# Edits to a minibinder against a FeoA-like protein

Our target was a bacterial ferrous iron transporter FeoA-like domain-containing protein: MRPLSMVRPGERVEIAEIRAGRGLSARLADMGFYPGVAIEVVSNFGRGPLIIAKSGIRLGLGFGIAHQIWVRTIQDKAGL

The starting design was a 94-residue minibinder: SLNPNIKYVVLEPPGDPRAIFTKIIIYVLDMVTPKQKREFKRVVEEIKDKFEREGIPYSLENIREAFMEKIKEPGLKRIVEEVVEEVREELENQ

The predicted pose of the binder on its target:
């Protein structure tokens, strides 16, 4: 498990934990971003914005916010 | 053009001057070919480095000028110009 800020573009990951205050966590959940949700990192500009995606939404995260979302790599092993 | 079935959201601290830059990036990335994406990503890094080194504020006009100066591929220029205009309209309606 690692912070979203360390994920490279093209990796498929699942949100494991949101280590943020209740306000930010609620905003993320309202947009469909909560533990268990699969997401894709579209671009990572290092200390700049991080762009993530899932069906129906594209989300740009500022530098400090991406550190508060923790993920795990999705293994493509459904049915095994 | 932007996909009407997709919601585009920027989460930045209130008043963060880079929010406009992030919004342009998220829009453009959804409108480009893989080749255009590679050029666009390179240009984004160059703009970020320049603005931070020179202390240039991330105003819409400064961002627009920087993109138009650095983008070489004409199709990508047109996409970015369209996105800048969309963002300008959104800011005027806030």
């Amino acid at each position: 498990m690692r912070p979203l800020s360390m994920v490279r573009p093209g990796e498929r990951v699942e949100i494991a934990e949101i280590r943020a205050g209740r306000g930010l966590s609620a905003r993320l959940a309202d947009m469909g971003f909560y533990p268990g949700v699969a997401i894709e990192v579209v671009s990572n500009f290092g200390r700049g914005p991080l762009i993530i995606a899932k069906s129906g939404i594209r989300l740009g995260l500022g530098f400090g916010i991406a550190h508060q979302i923790w993920v795990r790599t999705i293994q493509d092993k459904a049915g095994l | 053009s932007l996909n009407p079935n997709i919601k585009y959201v920027v989460l930045e601290p209130p008043g963060d001057p880079r929010a406009i830059f992030t919004k342009i990036i998220i829009y453009v990335l959804d409108m480009v070919t893989p080749k255009q994406k590679r050029e666009f990503k390179r240009v984004v890094e160059e703009i970020k480095d320049k603005f931070e080194r020179e202390g240039i504020p991330y105003s819409l006009e400064n961002i627009r000028e920087a993109f138009m100066e650095k983008i070489k591929e004409p199709g990508l220029k047109r996409i970015v110009e369209e996105v800048v205009e969309e963002v300008r309209e959104e800011l005027e309606n806030q």

Let's get our bearings at the site. The binder's first strand ran alongside target residues Gly56 to Gly62, joined to them by backbone hydrogen bonds. Its first helix lay over the target's Pro49, Ile51 and Arg58, and its second helix faced the target's Ser43 and Phe45.

All the structures and outcomes here came from computational prediction, and real binding may differ. Each trial made one edit to the best design so far and was compared with that design.

## Trial 1: Tyr8Ile

We began in the binder's first strand with Tyr8Ile, and predicted binding was much weaker. The tyrosine had rested against target Arg58, whereas with isoleucine the binder could not be placed reliably. A flat ring can lie along an arginine side chain, which a short, branched residue may do poorly.

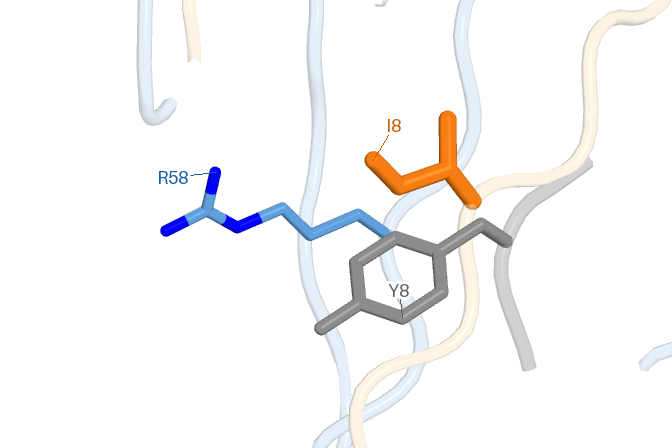
Tyr8Ile beside target Arg58, with the old side chain in gray, the new one in orange and the target in blue. In every panel, a dashed line is a polar contact in that particular model; the text follows the consensus of the predictions, so the two can differ.

## Trial 2: Glu12Lys

Glu12Lys, in the loop after that strand, left predicted affinity about the same and was not kept. Glutamate had contacted target Gly62, while lysine only grazed target Ile65. Binder Leu11 lost its backbone hydrogen bond to target Gly62, a loss perhaps offset by new packing against the target's Ile57 and Gly60.

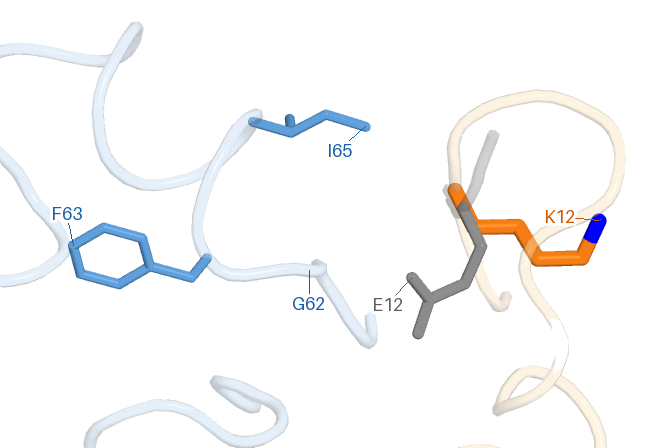
Glu12Lys with target Gly62, Phe63 and Ile65.

## Trial 3: Tyr8Glu

With Tyr8Glu, the design was predicted to bind more weakly. Glutamate merely brushed target residues Arg58 to Gly60, and the binder shifted. Its first helix gained some packing, but its strand lost backbone hydrogen bonds to target Gly56 and Arg58, suggesting that the tyrosine had helped to seat the strand.

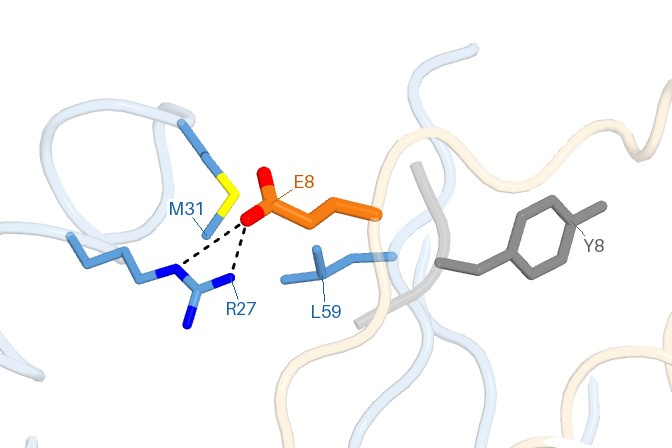
Tyr8Glu, with the old binder laid onto the new pose, near target Arg27, Met31 and Leu59.

## Trial 4: Ile26Leu

Predicted affinity increased with Ile26Leu, in the first helix, and the edit was carried forward. Isoleucine had touched target Ile51, Arg58 and Leu59, and leucine kept Ile51 and Arg58, so the contacts alone did not explain the gain. Leucine branches farther from the backbone and generally suits a helix better, which may have helped.

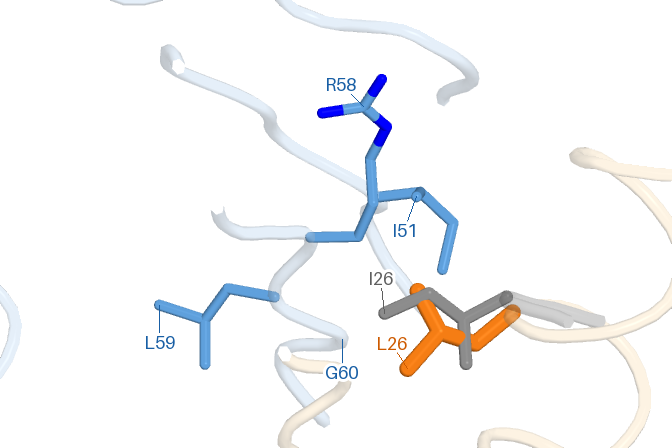
Ile26Leu among target Ile51, Arg58, Leu59 and Gly60.

## Trial 5: Tyr8Trp

Back on the strand, Tyr8Trp made predicted affinity much lower. Where tyrosine had lain against target Arg58, tryptophan gave no trustworthy arrangement of the complex. Being aromatic was apparently not enough, and the size of the ring or its hydroxyl group may have mattered too.

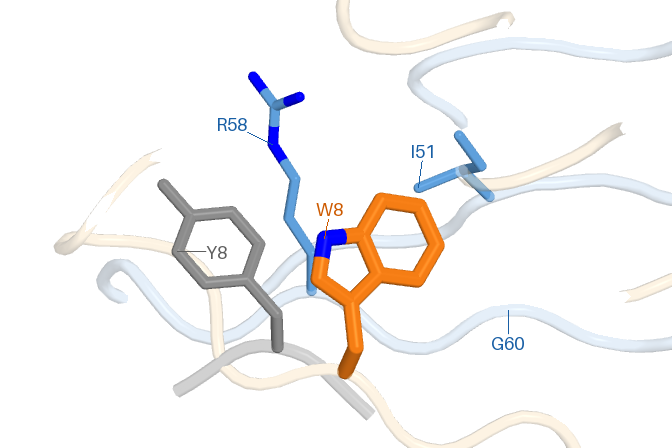
Tyr8Trp with target Ile51, Arg58 and Gly60.

## Trial 6: Leu26Phe

The Leu26Phe variant was predicted to bind far more weakly. Leucine had fitted against target Ile51 and Arg58, but with phenylalanine the binder's position became uncertain. A rigid ring may have been awkward between the helix and the target's strands, though there were no reliable contacts to confirm this.

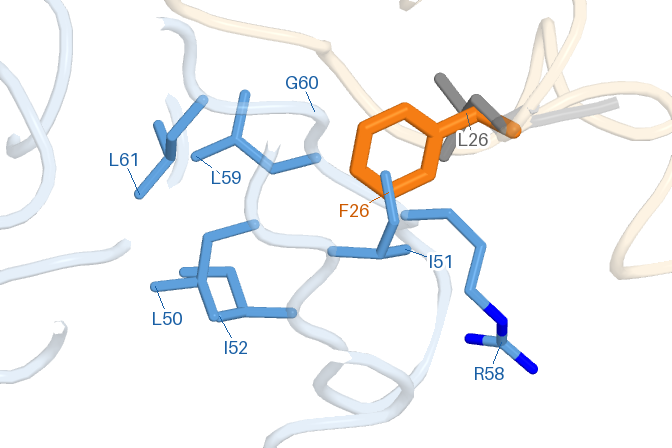
Leu26Phe, laid onto the earlier design's pose, near target Ile51, Arg58, Leu59 and Gly60.

## Trial 7: Ile25Trp

One residue earlier in the helix, Ile25Trp sharply decreased predicted affinity. Tryptophan kept the isoleucine's contacts with target Phe45 and Pro49 but exchanged Ile51 for Leu50. Notice that the binder also gained contacts elsewhere, with target Arg58, Phe63 and Ile65. A compact fit against Ile51 may have been worth more than these additions.

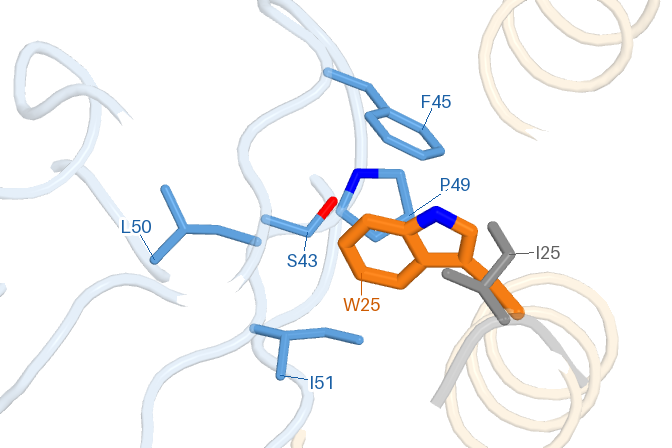
Ile25Trp with target Phe45, Pro49, Leu50 and Ile51.

## Trial 8: Lys7Trp

Predicted binding was far weaker after Lys7Trp. This strand lysine had made backbone hydrogen bonds to target Gly56 and Arg58 and leaned on target Ile57, and the variant had no dependable pose. Tryptophan offers the same backbone groups, so its bulk or the lost charge may have disturbed the pairing indirectly.

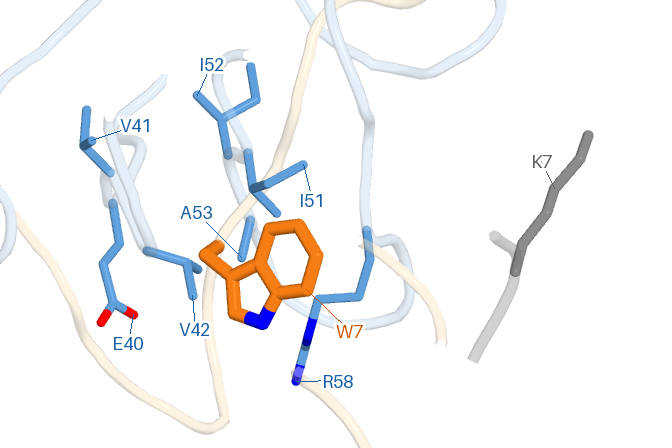
Lys7Trp, laid onto the earlier design's pose, with target residues including Val42, Ile51 and Arg58.

## Trial 9: Lys41Asp

Lys41Asp reversed a charge in the second helix, and the design was predicted to bind much more tightly. Like lysine, aspartate hydrogen-bonded to target Ser43 and touched target Phe45. The differences lay around it: binder Leu29 and Lys37 now met target Val42, and binder Asp30 packed against target Arg58, although binder Lys48 left target Gly48.

A shorter, negative side chain one turn from the binder's own Lys37 may have let the helices settle more closely onto the target. The edit joined Ile26Leu in the best design so far.

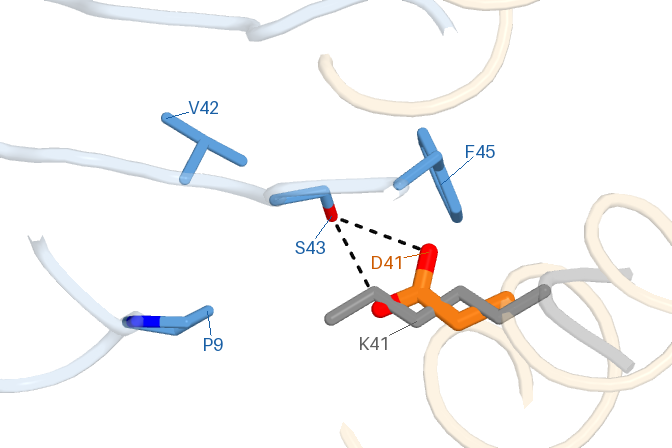
Lys41Asp with target Val42, Ser43 and Phe45.

## Trial 10: Glu45Tyr

A turn farther along, Glu45Tyr made little difference to predicted binding. Tyrosine kept the glutamate's contact with target Phe45 and added a hydrogen bond to the backbone of target Asn44, while binder Lys48 bonded to the backbone of target Phe45. Such bonds may gain little when they replace bonds to water. Glutamate stayed.

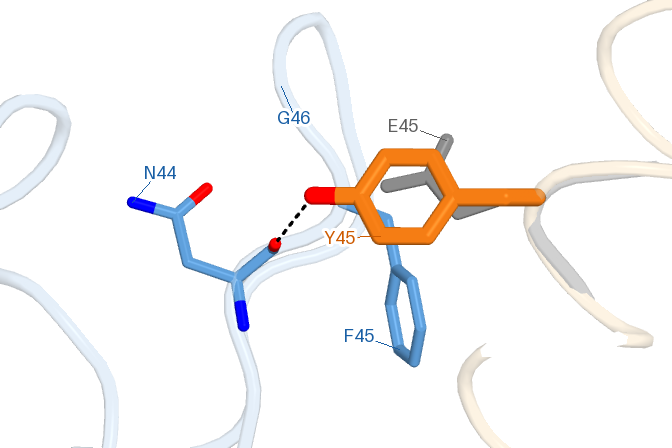
Glu45Tyr beside target Asn44, Phe45 and Gly46.

## Trial 11: Asp41Pro

With Asp41Pro, predicted affinity decreased steeply. Proline still touched target Phe45 but lacked the aspartate's hydrogen bond to target Ser43, and the first helix lost packing against target Val42, Arg58 and Leu59. Proline tends to distort helices, which could explain why the effects spread.

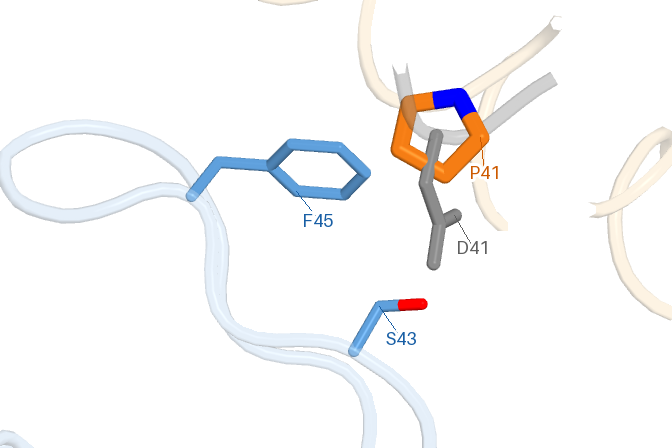
Asp41Pro next to target Ser43 and Phe45.

## Trial 12: Tyr8Glu

Tyr8Glu came up again, now alongside the binder's Leu26 and Asp41, and predicted affinity was lower. Glutamate hardly reached target Arg58, where tyrosine had packed, and contacts with target Val42, Gly56 and Leu59 fell away. You might expect an acid to suit a neighbouring arginine, but no salt bridge appeared between them.

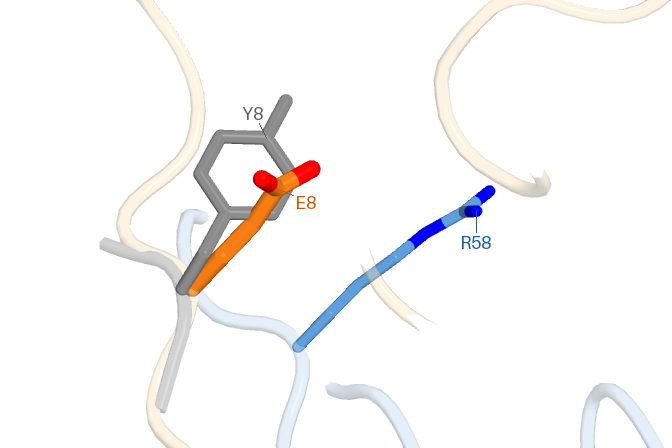
Tyr8Glu beside target Arg58.

## Trial 13: Ile6Arg

Predicted binding was essentially unchanged by Ile6Arg, in the loop before the strand, and the edit was set aside. Isoleucine had covered target Gly56, Ile57 and Arg58. Arginine kept only Arg58 and brought like charges together, while binder Leu26 picked up target Gly60. Loop flexibility may have softened the repulsion.

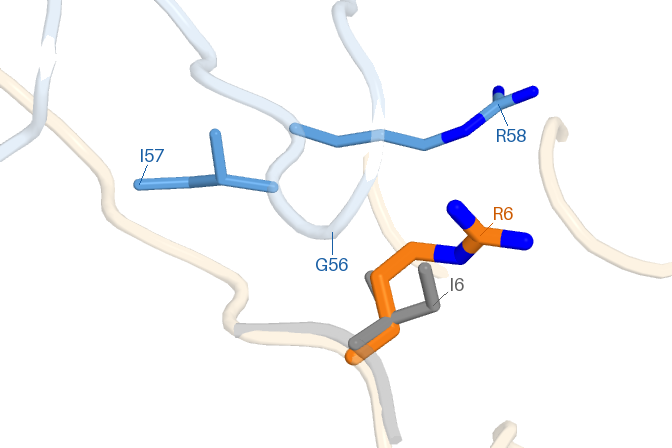
Ile6Arg with target Gly56, Ile57 and Arg58.

## Trial 14: Leu29Trp

Leu29Trp, in the first helix, gave much weaker predicted binding. Leucine had spanned target Val42 and Ile51, but tryptophan met only Val42. Binder Asp41 also lost its hydrogen bond to target Ser43, and binder Asp30 its packing against target Arg58, as though the large ring had propped the surfaces apart.

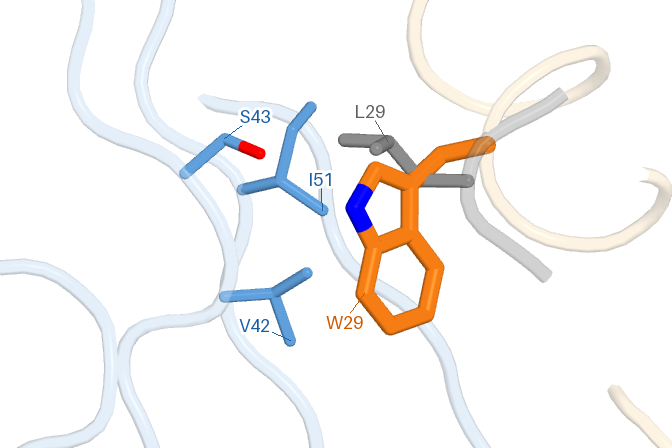
Leu29Trp with target Val42, Ser43 and Ile51.

## Trial 15: Glu12Met

Predicted affinity was higher with Glu12Met, which became part of the best design so far. Methionine sat against target Gly62 just as glutamate had, so the contacts offered no explanation. Since lysine had made little difference earlier, this loop position may have preferred an uncharged, hydrophobic side chain to either charge.

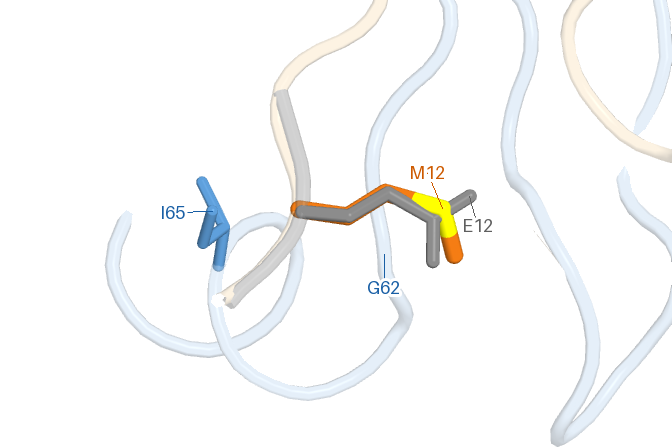
Glu12Met near target Gly62 and Ile65.

## Trial 16: Val44Leu

Val44Leu added one carbon in the second helix, and the variant was predicted to bind much more weakly. Leucine contacted target Phe45 as valine had, but binder Lys37 lost its hydrogen bond to target Ser43. The longer side chain may have nudged the helix out of position, so even a conservative edit could be costly here.

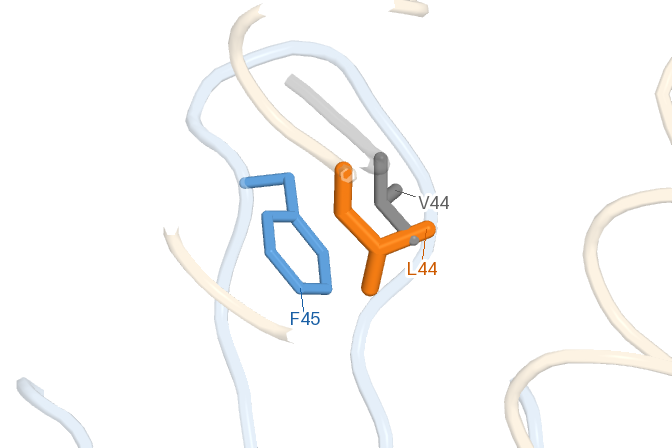
Val44Leu beside target Phe45.

## Trial 17: Lys37Glu

Reversing another second-helix charge with Lys37Glu left predicted affinity far lower. Lysine had lain against target Val42 and hydrogen-bonded to its backbone and to target Ser43. Glutamate scarcely reached either residue, and binder Leu29 lost its packing on Val42 and binder Asp41 its bond to Ser43. A charged glutamate cannot donate a hydrogen bond as lysine does, which probably helped to undo this network.

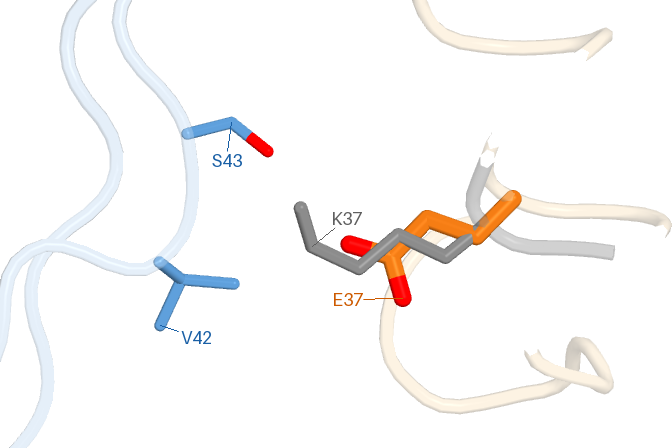
Lys37Glu with target Val42 and Ser43.

## Trial 18: Leu26Phe

Leu26Phe returned on a binder that now carried Asp41 and Met12, and predicted binding was weaker. This time the complex could be interpreted: the ring kept the leucine's contacts with target Ile51 and Leu59 but traded Arg58 for Gly60. The penalty was smaller than before, yet leucine seemed the better shape in both settings.

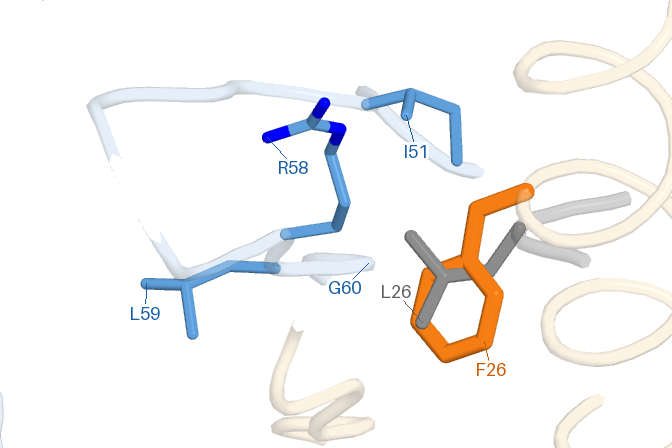
Leu26Phe among target Ile51, Arg58, Leu59 and Gly60.

## Trial 19: Asp30Glu

Asp30Glu, in the first helix, left predicted affinity about level and was not adopted. Glutamate preserved the aspartate's packing and salt bridge with target Arg58, although binder Leu26 lost touch with target Ile51. The flexible arginine could apparently pair with an acid of either length.

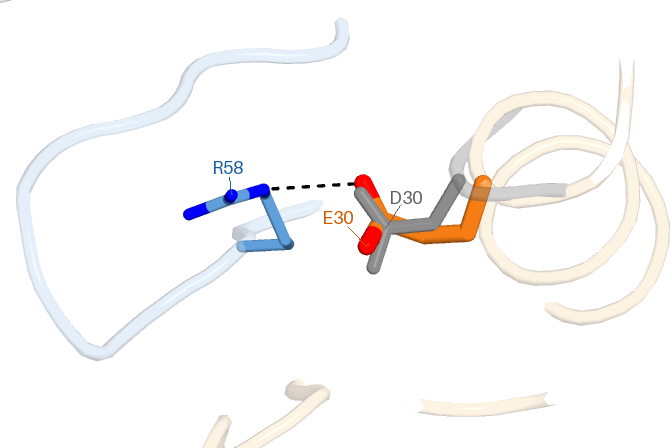
Asp30Glu beside target Arg58.

## Glu12Met + Ile26Leu + Lys41Asp

The best design overall carried Glu12Met + Ile26Leu + Lys41Asp and was predicted to bind much more tightly than the start, with a confidently modelled interface.

Its sequence was: SLNPNIKYVVLMPPGDPRAIFTKIILYVLDMVTPKQKREFDRVVEEIKDKFEREGIPYSLENIREAFMEKIKEPGLKRIVEEVVEEVREELENQ

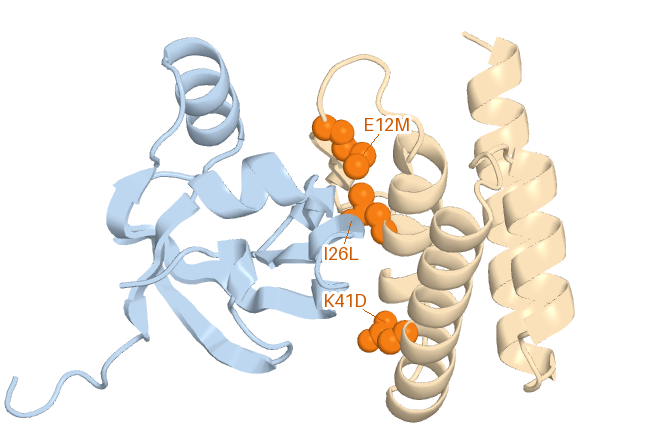
The whole final complex, with the target in pale blue, the binder in pale orange and the side chains that differ from the start as orange spheres.

So what did this target want from a binder? The predictions favored a strand paired with target residues Gly56 to Gly62 through the backbones of binder Lys7, Val9 and Leu11, with the hydrophobic side chains of Val9 and Leu11 reaching the target's helices. At target Arg58, they favored the binder's Tyr8 over isoleucine, glutamate or tryptophan, and accepted either acid at binder position 30. In the binder's loops, methionine did best at position 12, and position 6 tolerated arginine.

On the binder's first helix, they favored medium-sized aliphatic side chains, Ile25, Leu26 and Leu29, gathered around target Ile51. On its second, they favored a hydrogen-bond donor, Lys37, and a short acid, Asp41, facing target Val42 and Ser43, with the binder's small Val44 against target Phe45.

The changes to avoid, by these predictions, were mostly added bulk: tryptophan at binder positions 7, 8, 25 or 29, phenylalanine at 26, and even leucine at 44. Proline at 41 and glutamate at 37 were also strongly disfavored, and both removed hydrogen bonding to target Ser43.